# Reshaping a nanobody against a molybdopterin synthase sulfur carrier subunit

The target is the molybdopterin synthase sulfur carrier subunit from Alphaproteobacteria: MKIIYFSWVRERIGINHEIINLPKDINNIEKLLDFLSHKGSGYKDALSNKKVLKFSVNFEFVDITHKIKNDDEIAIFPPVTGG

The starting binder is a nanobody (VHH) of 118 residues: QVQLVQSGGGLVQAGGSLRLSCAASVRLSDIDVMGWYRQAPGKQRELVADIDEDGGAIYADSGKGRFTISRDNAKNTVYLQMNRLKPEDTAVYYCHAVTYDGALRRAWGQGTQVTVSS

Structure prediction before any mutation:
Amino acid sequence: MKIIYFSWVRERIGINHEIINLPKDINNIEKLLDFLSHKGSGYKDALSNKKVLKFSVNFEFVDITHKIKNDDEIAIFPPVTGG
Amino acid sequence: QVQLVQSGGGLVQAGGSLRLSCAASVRLSDIDVMGWYRQAPGKQRELVADIDEDGGAIYADSGKGRFTISRDNAKNTVYLQMNRLKPEDTAVYYCHAVTYDGALRRAWGQGTQVTVSS
Repeated sequence: MKIIYFSWVRERIGINHEIINLPKDINNIEKLLDFLSHKGSGYKDALSNKKVLKFSVNFEFVDITHKIKNDDEIAIFPPVTGG
Repeated sequence: QVQLVQSGGGLVQAGGSLRLSCAASVRLSDIDVMGWYRQAPGKQRELVADIDEDGGAIYADSGKGRFTISRDNAKNTVYLQMNRLKPEDTAVYYCHAVTYDGALRRAWGQGTQVTVSS
């Protein structure tokens, strides 16, 4: 699974993108965020307030309950300023 | 819309090297991520390597340790150096660019054939 982080999400995590092997028990965005949050303090800081985050799966905006697969491409971003 | 023009590629013997280039129609500082995917006959398009605006690179396992992605901001160009090429690297290589400014967008290059003979 490829993940891209934008704006202050990327700054807090400390990387802009990564490849992970998605555990089989992680099947939606919310579970993915919980998994990522355990990788380090920067992840926990960036992903703890799930309500302010936006998500895409394969370049389509989705909500936090959207189902995911290991071959998906995920993007995580804050709300857009000015728009 | 970002436009991407690819160059490089061609026929090479196994163990050889090639350098792919991808020139963007905008400054690289305006692009969040650039990189390459590849598609072999009968297979799905797969990630090869990506580079972000800070120079951070990620590599798929298939090319890890053999491929190097880099950027030249002055030329608005990203490069994929492919070393120790294998016949299984034979594919069409597609450059891509990802931008986000309130809408998430991806642009693709035209594709470049890479053929590695045994």

The site lies mostly on the target's strands and neighboring loops. The binder's CDR3 covers an aromatic patch formed by target F6, F59 and F77, while CDR2 runs along target N16, H17, E18 and I19. Target K2, R10 and E73 offer charged partners.

Residues are numbered sequentially along each chain, not by an antibody scheme. Every structure and every effect on binding described here comes from computation rather than experiment. Each trial alters the working design, meaning the best design so far, and is compared with it.

Trial 1. The substitution is E53S, in CDR2. Predicted affinity for the target stays about the same. Binder E53 forms a salt bridge with target R10, whereas the short, neutral serine only grazes target N16. That bridge seems to add little, perhaps because binder D32 also pairs with R10. The working design keeps E53.

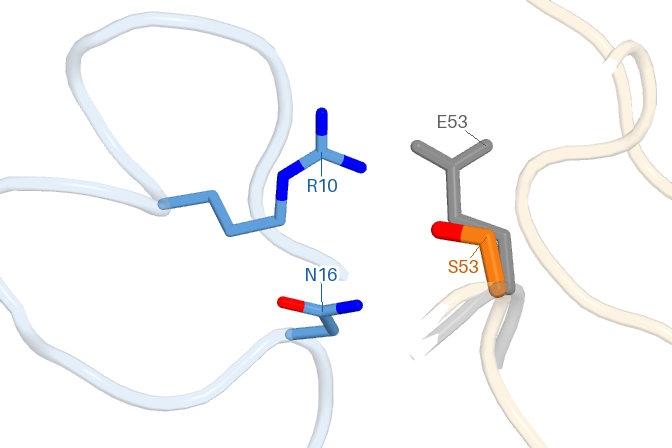
E53S beside target R10 and N16, with the old side chain in gray, the new one in orange and target residues in blue. These views use one predicted model apiece and draw its polar contacts as dashes; only those that persist from model to model count as bonds in the text.

Trial 2. Carrying D32I in CDR1, the binder is predicted to interact far more weakly than the working design does. Binder D32 rests against target F6 and forms a salt bridge with target R10. Isoleucine cannot pair with that charge, a plausible cause, although the variant has no reliable modelled position. D32 stays.

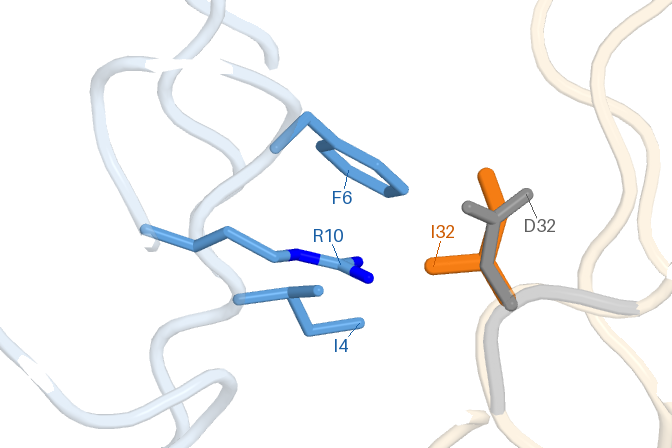
D32I, with the variant laid onto the earlier design's pose, near target I4, F6 and R10.

Trial 3. R106L, in CDR3, is expected to weaken the complex greatly. Binder R106 lies against target F59 and forms a salt bridge with target E73. Leucine could supply nonpolar contact but lacks arginine's reach and charge. The variant cannot be placed with confidence, so which loss matters is unclear. It is set aside.

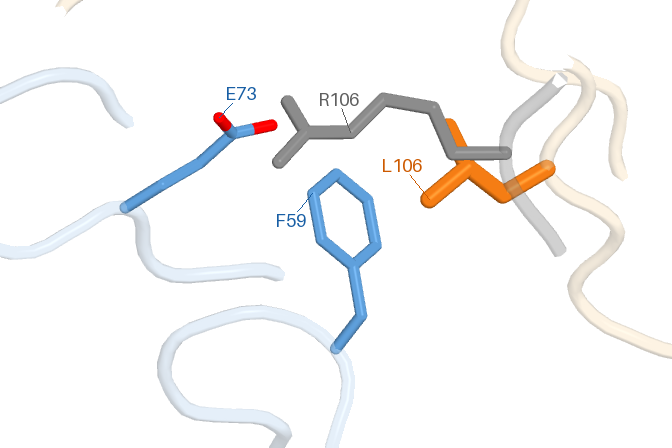
R106L with target F59 and E73.

Trial 4. The substitution is I58E, in CDR2. Predicted affinity falls sharply. Binder I58 sits against target H17, E18 and I19. No dependable arrangement emerges for the variant, but a carboxylate here would probably be costly to bury and might repel E18. The working design retains isoleucine.

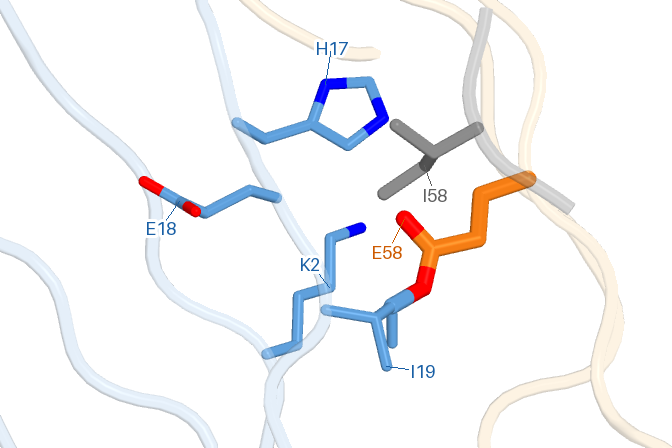
I58E with target K2, H17, E18 and I19.

Trial 5. With A57K in CDR2 and D101E in CDR3, the binder's modelled interaction is weaker than that of the working design. Binder A57 only brushes target H17, as binder D101 does target V80. These slight contacts do not explain the loss, and the variant's placement is uncertain. Neither substitution can be singled out, and neither is kept.

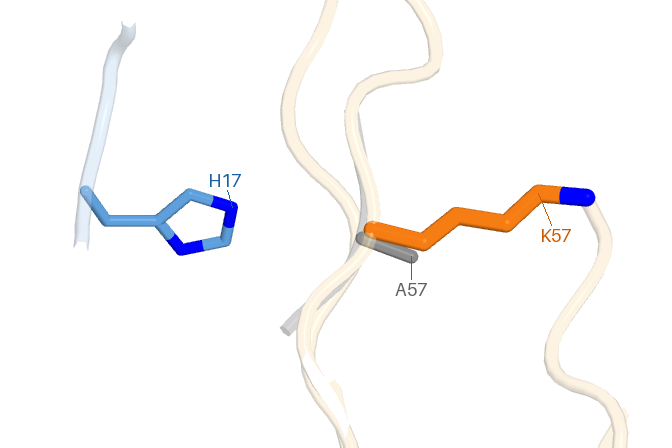
A57K with target H17.

Trial 6. Together, D50E in CDR2 and Y100F in CDR3 are expected to strengthen the complex. Binder D50 forms a salt bridge with target K2. Glutamate, longer by a methylene, keeps that bridge, packs against target K2 and H17, and hydrogen bonds to H17. Binder F100 sheds the tyrosine hydroxyl but still lies against target F6 and F77. Elsewhere, binder H96 gains contact with target F59, and binder R106 loses its bridge to target E73. Glutamate's reach is a plausible explanation, but neither substitution is tested alone. Both enter the working design.

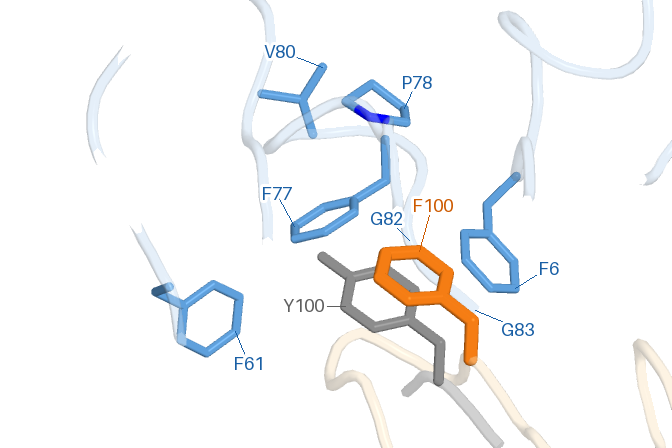
Y100F among target residues including F6, F61, F77 and V80.

Trial 7. The substitution is T99I, in CDR3. Computed affinity drops steeply. Binder T99 has no consistent contact with the target, and the variant has no trustworthy pose, so contacts offer no explanation. The threonine may help shape the loop that presents binder F100. It remains in place.

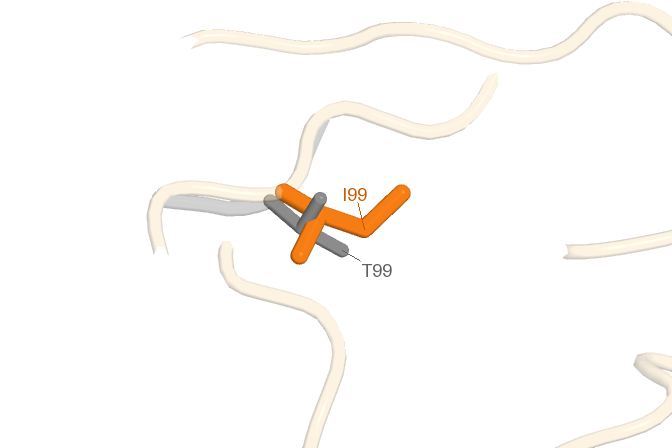
T99I, with no target residue close enough to be drawn.

Trial 8. Carrying D52T in CDR2 and R105Y in CDR3, the binder is predicted to hold the target much less tightly than the working design does. Binder D52 nestles against target N16 and H17, while binder R105 scarcely reaches target F59. A branched threonine or a bulky tyrosine could disturb its loop, but the variant's position is unresolved and their effects cannot be separated. Both are dropped.

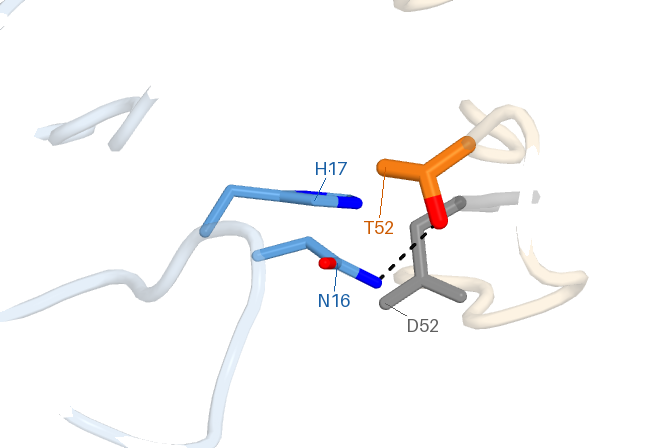
D52T with target N16 and H17.

Trial 9. V33F, in CDR1, is expected to strengthen the complex. Binder V33 contacts target I4 and H17. Phenylalanine keeps both and extends to target F6 and N16, suggesting that the ring fills space valine leaves open. Binder D52 and D54 gain hydrogen bonds to N16, and the bridge from binder R106 to target E73 returns. Binder H96 and V98 lose their packing against target F59 and F6, respectively. The working design takes on F33.

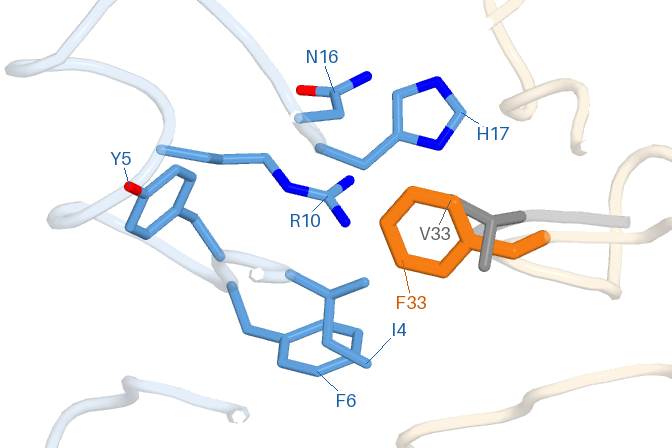
V33F with target I4, Y5, F6, R10, N16 and H17.

Trial 10. The substitutions are G56L in CDR2 and H96L in CDR3. Predicted affinity is far lower. Binder G56 makes a backbone hydrogen bond to target H17, and binder H96 just skims target K2. Replacing glycine adds bulk and restricts the backbone, which might spoil that close approach. With paired changes and no reliable pose, this remains a guess. Neither is carried forward.

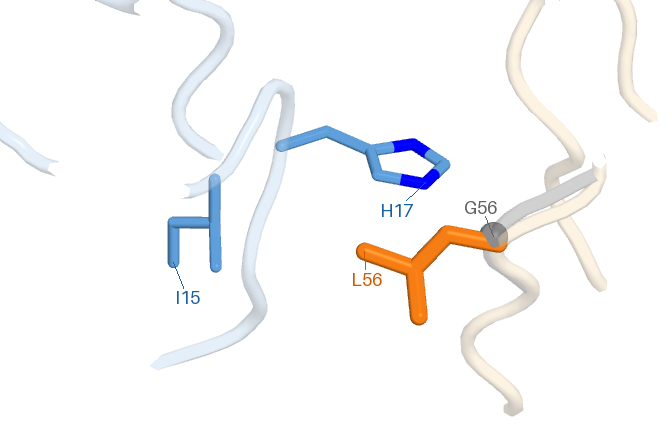
G56L, with the variant laid onto the earlier design's pose, near target I15 and H17.

Trial 11. With L104P in CDR3, the binder's modelled interaction is stronger than that of the working design. Binder L104 packs against target F6 and F59. Proline keeps those contacts and adds target A75 and F77. Binder A103 also meets target F61, while binder L47 loses contact with target K2. The compact ring may fit the aromatic patch more closely while holding the loop in a suitable bend. P104 joins the working design.

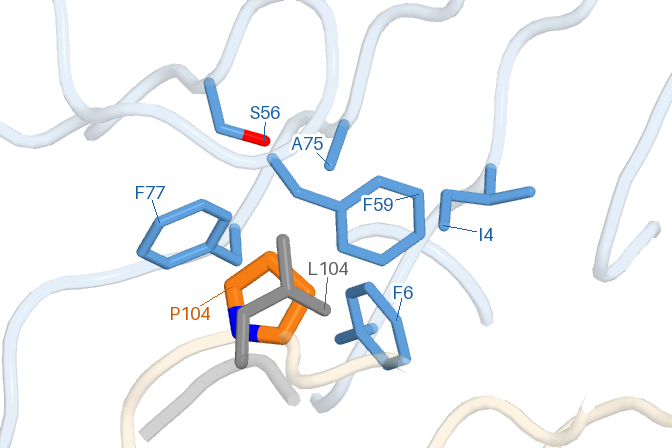
L104P with target I4, F6, S56, F59, A75 and F77.

Trial 12. E53Y and Y59P, both in CDR2, are expected to weaken the complex severely. Binder E53 bridges to target R10 and binder Y59 lightly touches target I19, but neither replacement makes steady contact. Among other shifts, binder F33 leaves target F6 and N16, and binder Y37 stops packing against target E73. Since E53S gives up the same bridge with little effect, tyrosine's bulk or proline's backbone constraint is a likelier cause. The pair is discarded.

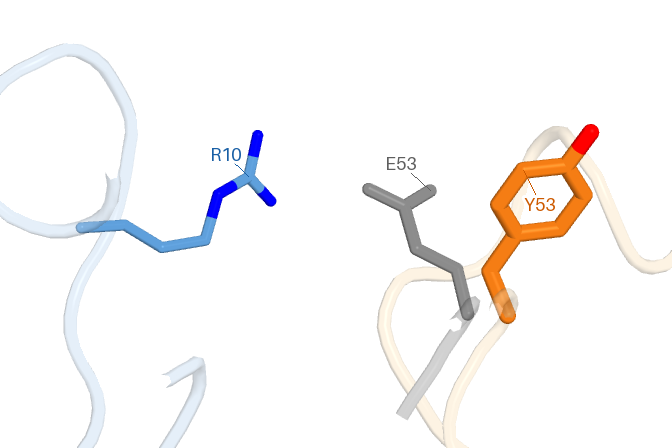
E53Y with target R10.

Trial 13. The substitutions are I51P and D52M, neighbors in CDR2. Computed affinity worsens greatly. Binder position 51 only grazes target H17, before and after. Binder D52 hydrogen bonds to target N16 and packs against N16 and H17, whereas methionine merely brushes H17. Binder F33 also loses target F6, N16 and H17. Together with trial 8, this hints that aspartate suits position 52, though both trials include another change, and proline could itself distort the backbone. The working design is unchanged.

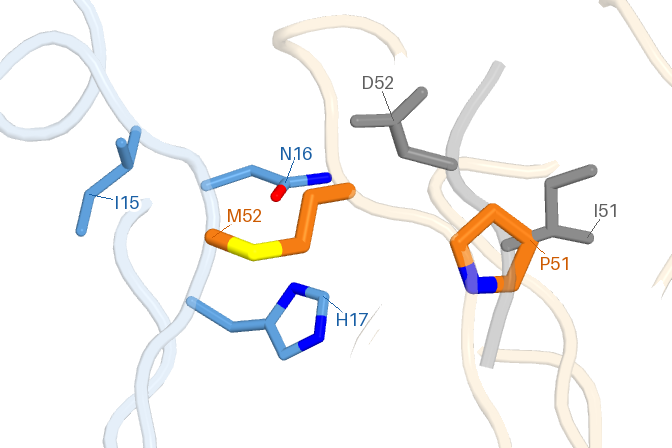
D52M and I51P, with the old binder laid onto the new pose, near target I15, N16 and H17.

Trial 14. Carrying I58L in CDR2 and R105G in CDR3, the binder is predicted to bind far more weakly than the working design. Leucine keeps isoleucine's contacts with target H17, E18 and I19 but misses target K2. Binder position 105 remains marginal to target F59. Binder E50 loses packing against K2, binder D52 loses it against H17, and binder E53 gives up its bridge to target R10. Altered branching at 58 or a looser backbone at 105 could be responsible. Neither substitution is kept.

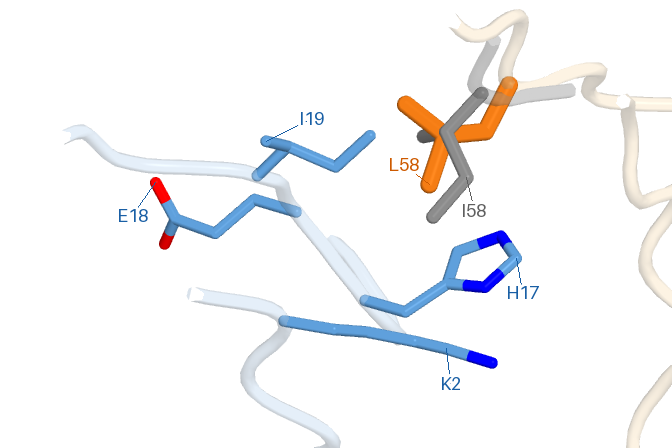
I58L with target K2, H17, E18 and I19.

Trial 15. P104M, in CDR3, is expected to leave the complex much weaker. Binder P104 contacts target F6, F59, A75 and F77, while the methionine variant cannot be confidently positioned. Leucine and methionine are both hydrophobic, yet both fare worse than proline, so compact shape or backbone restraint probably matters more here than nonpolar bulk. Proline stays.

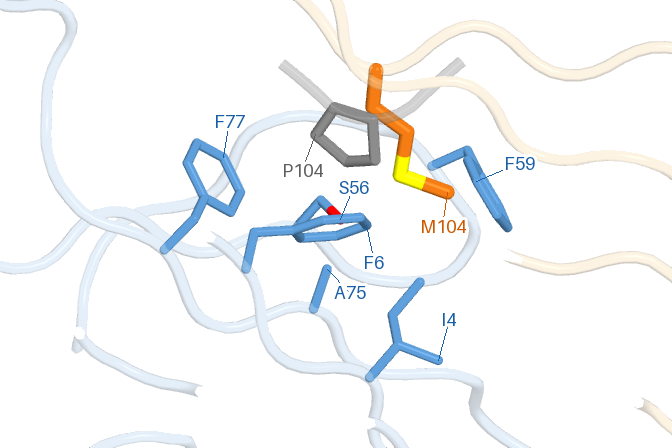
P104M, with the variant laid onto the earlier design's pose, near target residues including F6, F59, A75 and F77.

Trial 16. The substitution is F100I, in CDR3. Predicted affinity declines sharply. Binder F100 spans target F6 and F77, but isoleucine reaches only F6. Binder D32 also loses its packing against F6, and binder P104 loses target A75. Tyrosine and phenylalanine both reach F77, which suggests that this position calls for a broad aromatic ring. The working design keeps F100.

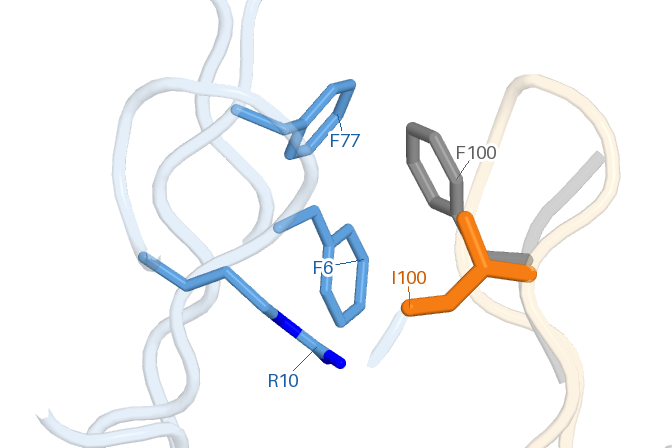
F100I with target F6, R10 and F77.

The best design overall is the one from trial 11, carrying V33F, D50E, Y100F and L104P. It is predicted to bind far better than the starting nanobody, and its interface is modelled with confidence.

Its sequence is: QVQLVQSGGGLVQAGGSLRLSCAASVRLSDIDFMGWYRQAPGKQRELVAEIDEDGGAIYADSGKGRFTISRDNAKNTVYLQMNRLKPEDTAVYYCHAVTFDGAPRRAWGQGTQVTVSS

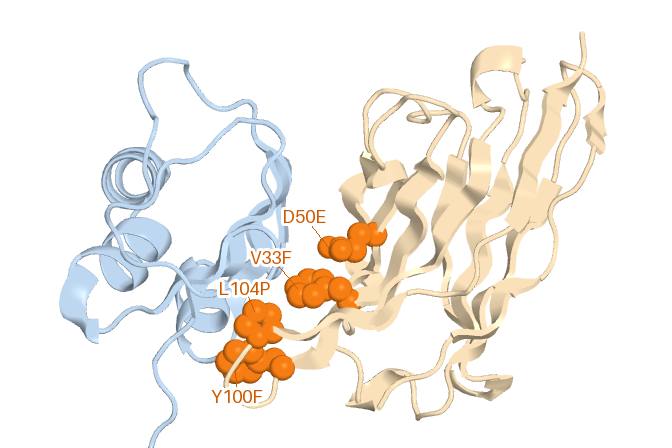
The whole final complex, with the target in pale blue, the binder in pale orange and the side chains that differ from the start as orange spheres.

Against this target, the predictions favor close-fitting rings over the nonpolar surface. Phenylalanine at binder position 33 reaches from target I4 and F6 to N16 and H17. An aromatic residue at binder position 100 covers target F6 and F77, and proline at 104 fits against target F6, F59, A75 and F77.

Around these rings, they favor matched polar partners: binder D32 for target R10, binder E50 for target K2 and H17, and binder R106 for target E73 and the nearby F59. Along target N16 to I19, the preferred binder keeps aspartate at 52, glycine at 56 and isoleucine at 58. The evidence for positions 50, 52 and 56 comes only from paired substitutions, while the charge at 53 appears dispensable.

The predictions disfavor aliphatic replacements for binder D32, T99, F100 or R106, an acid at 58, and a long, flexible chain at 104. Proline also deserves caution in CDR2, where both pairs that introduce it fare far worse.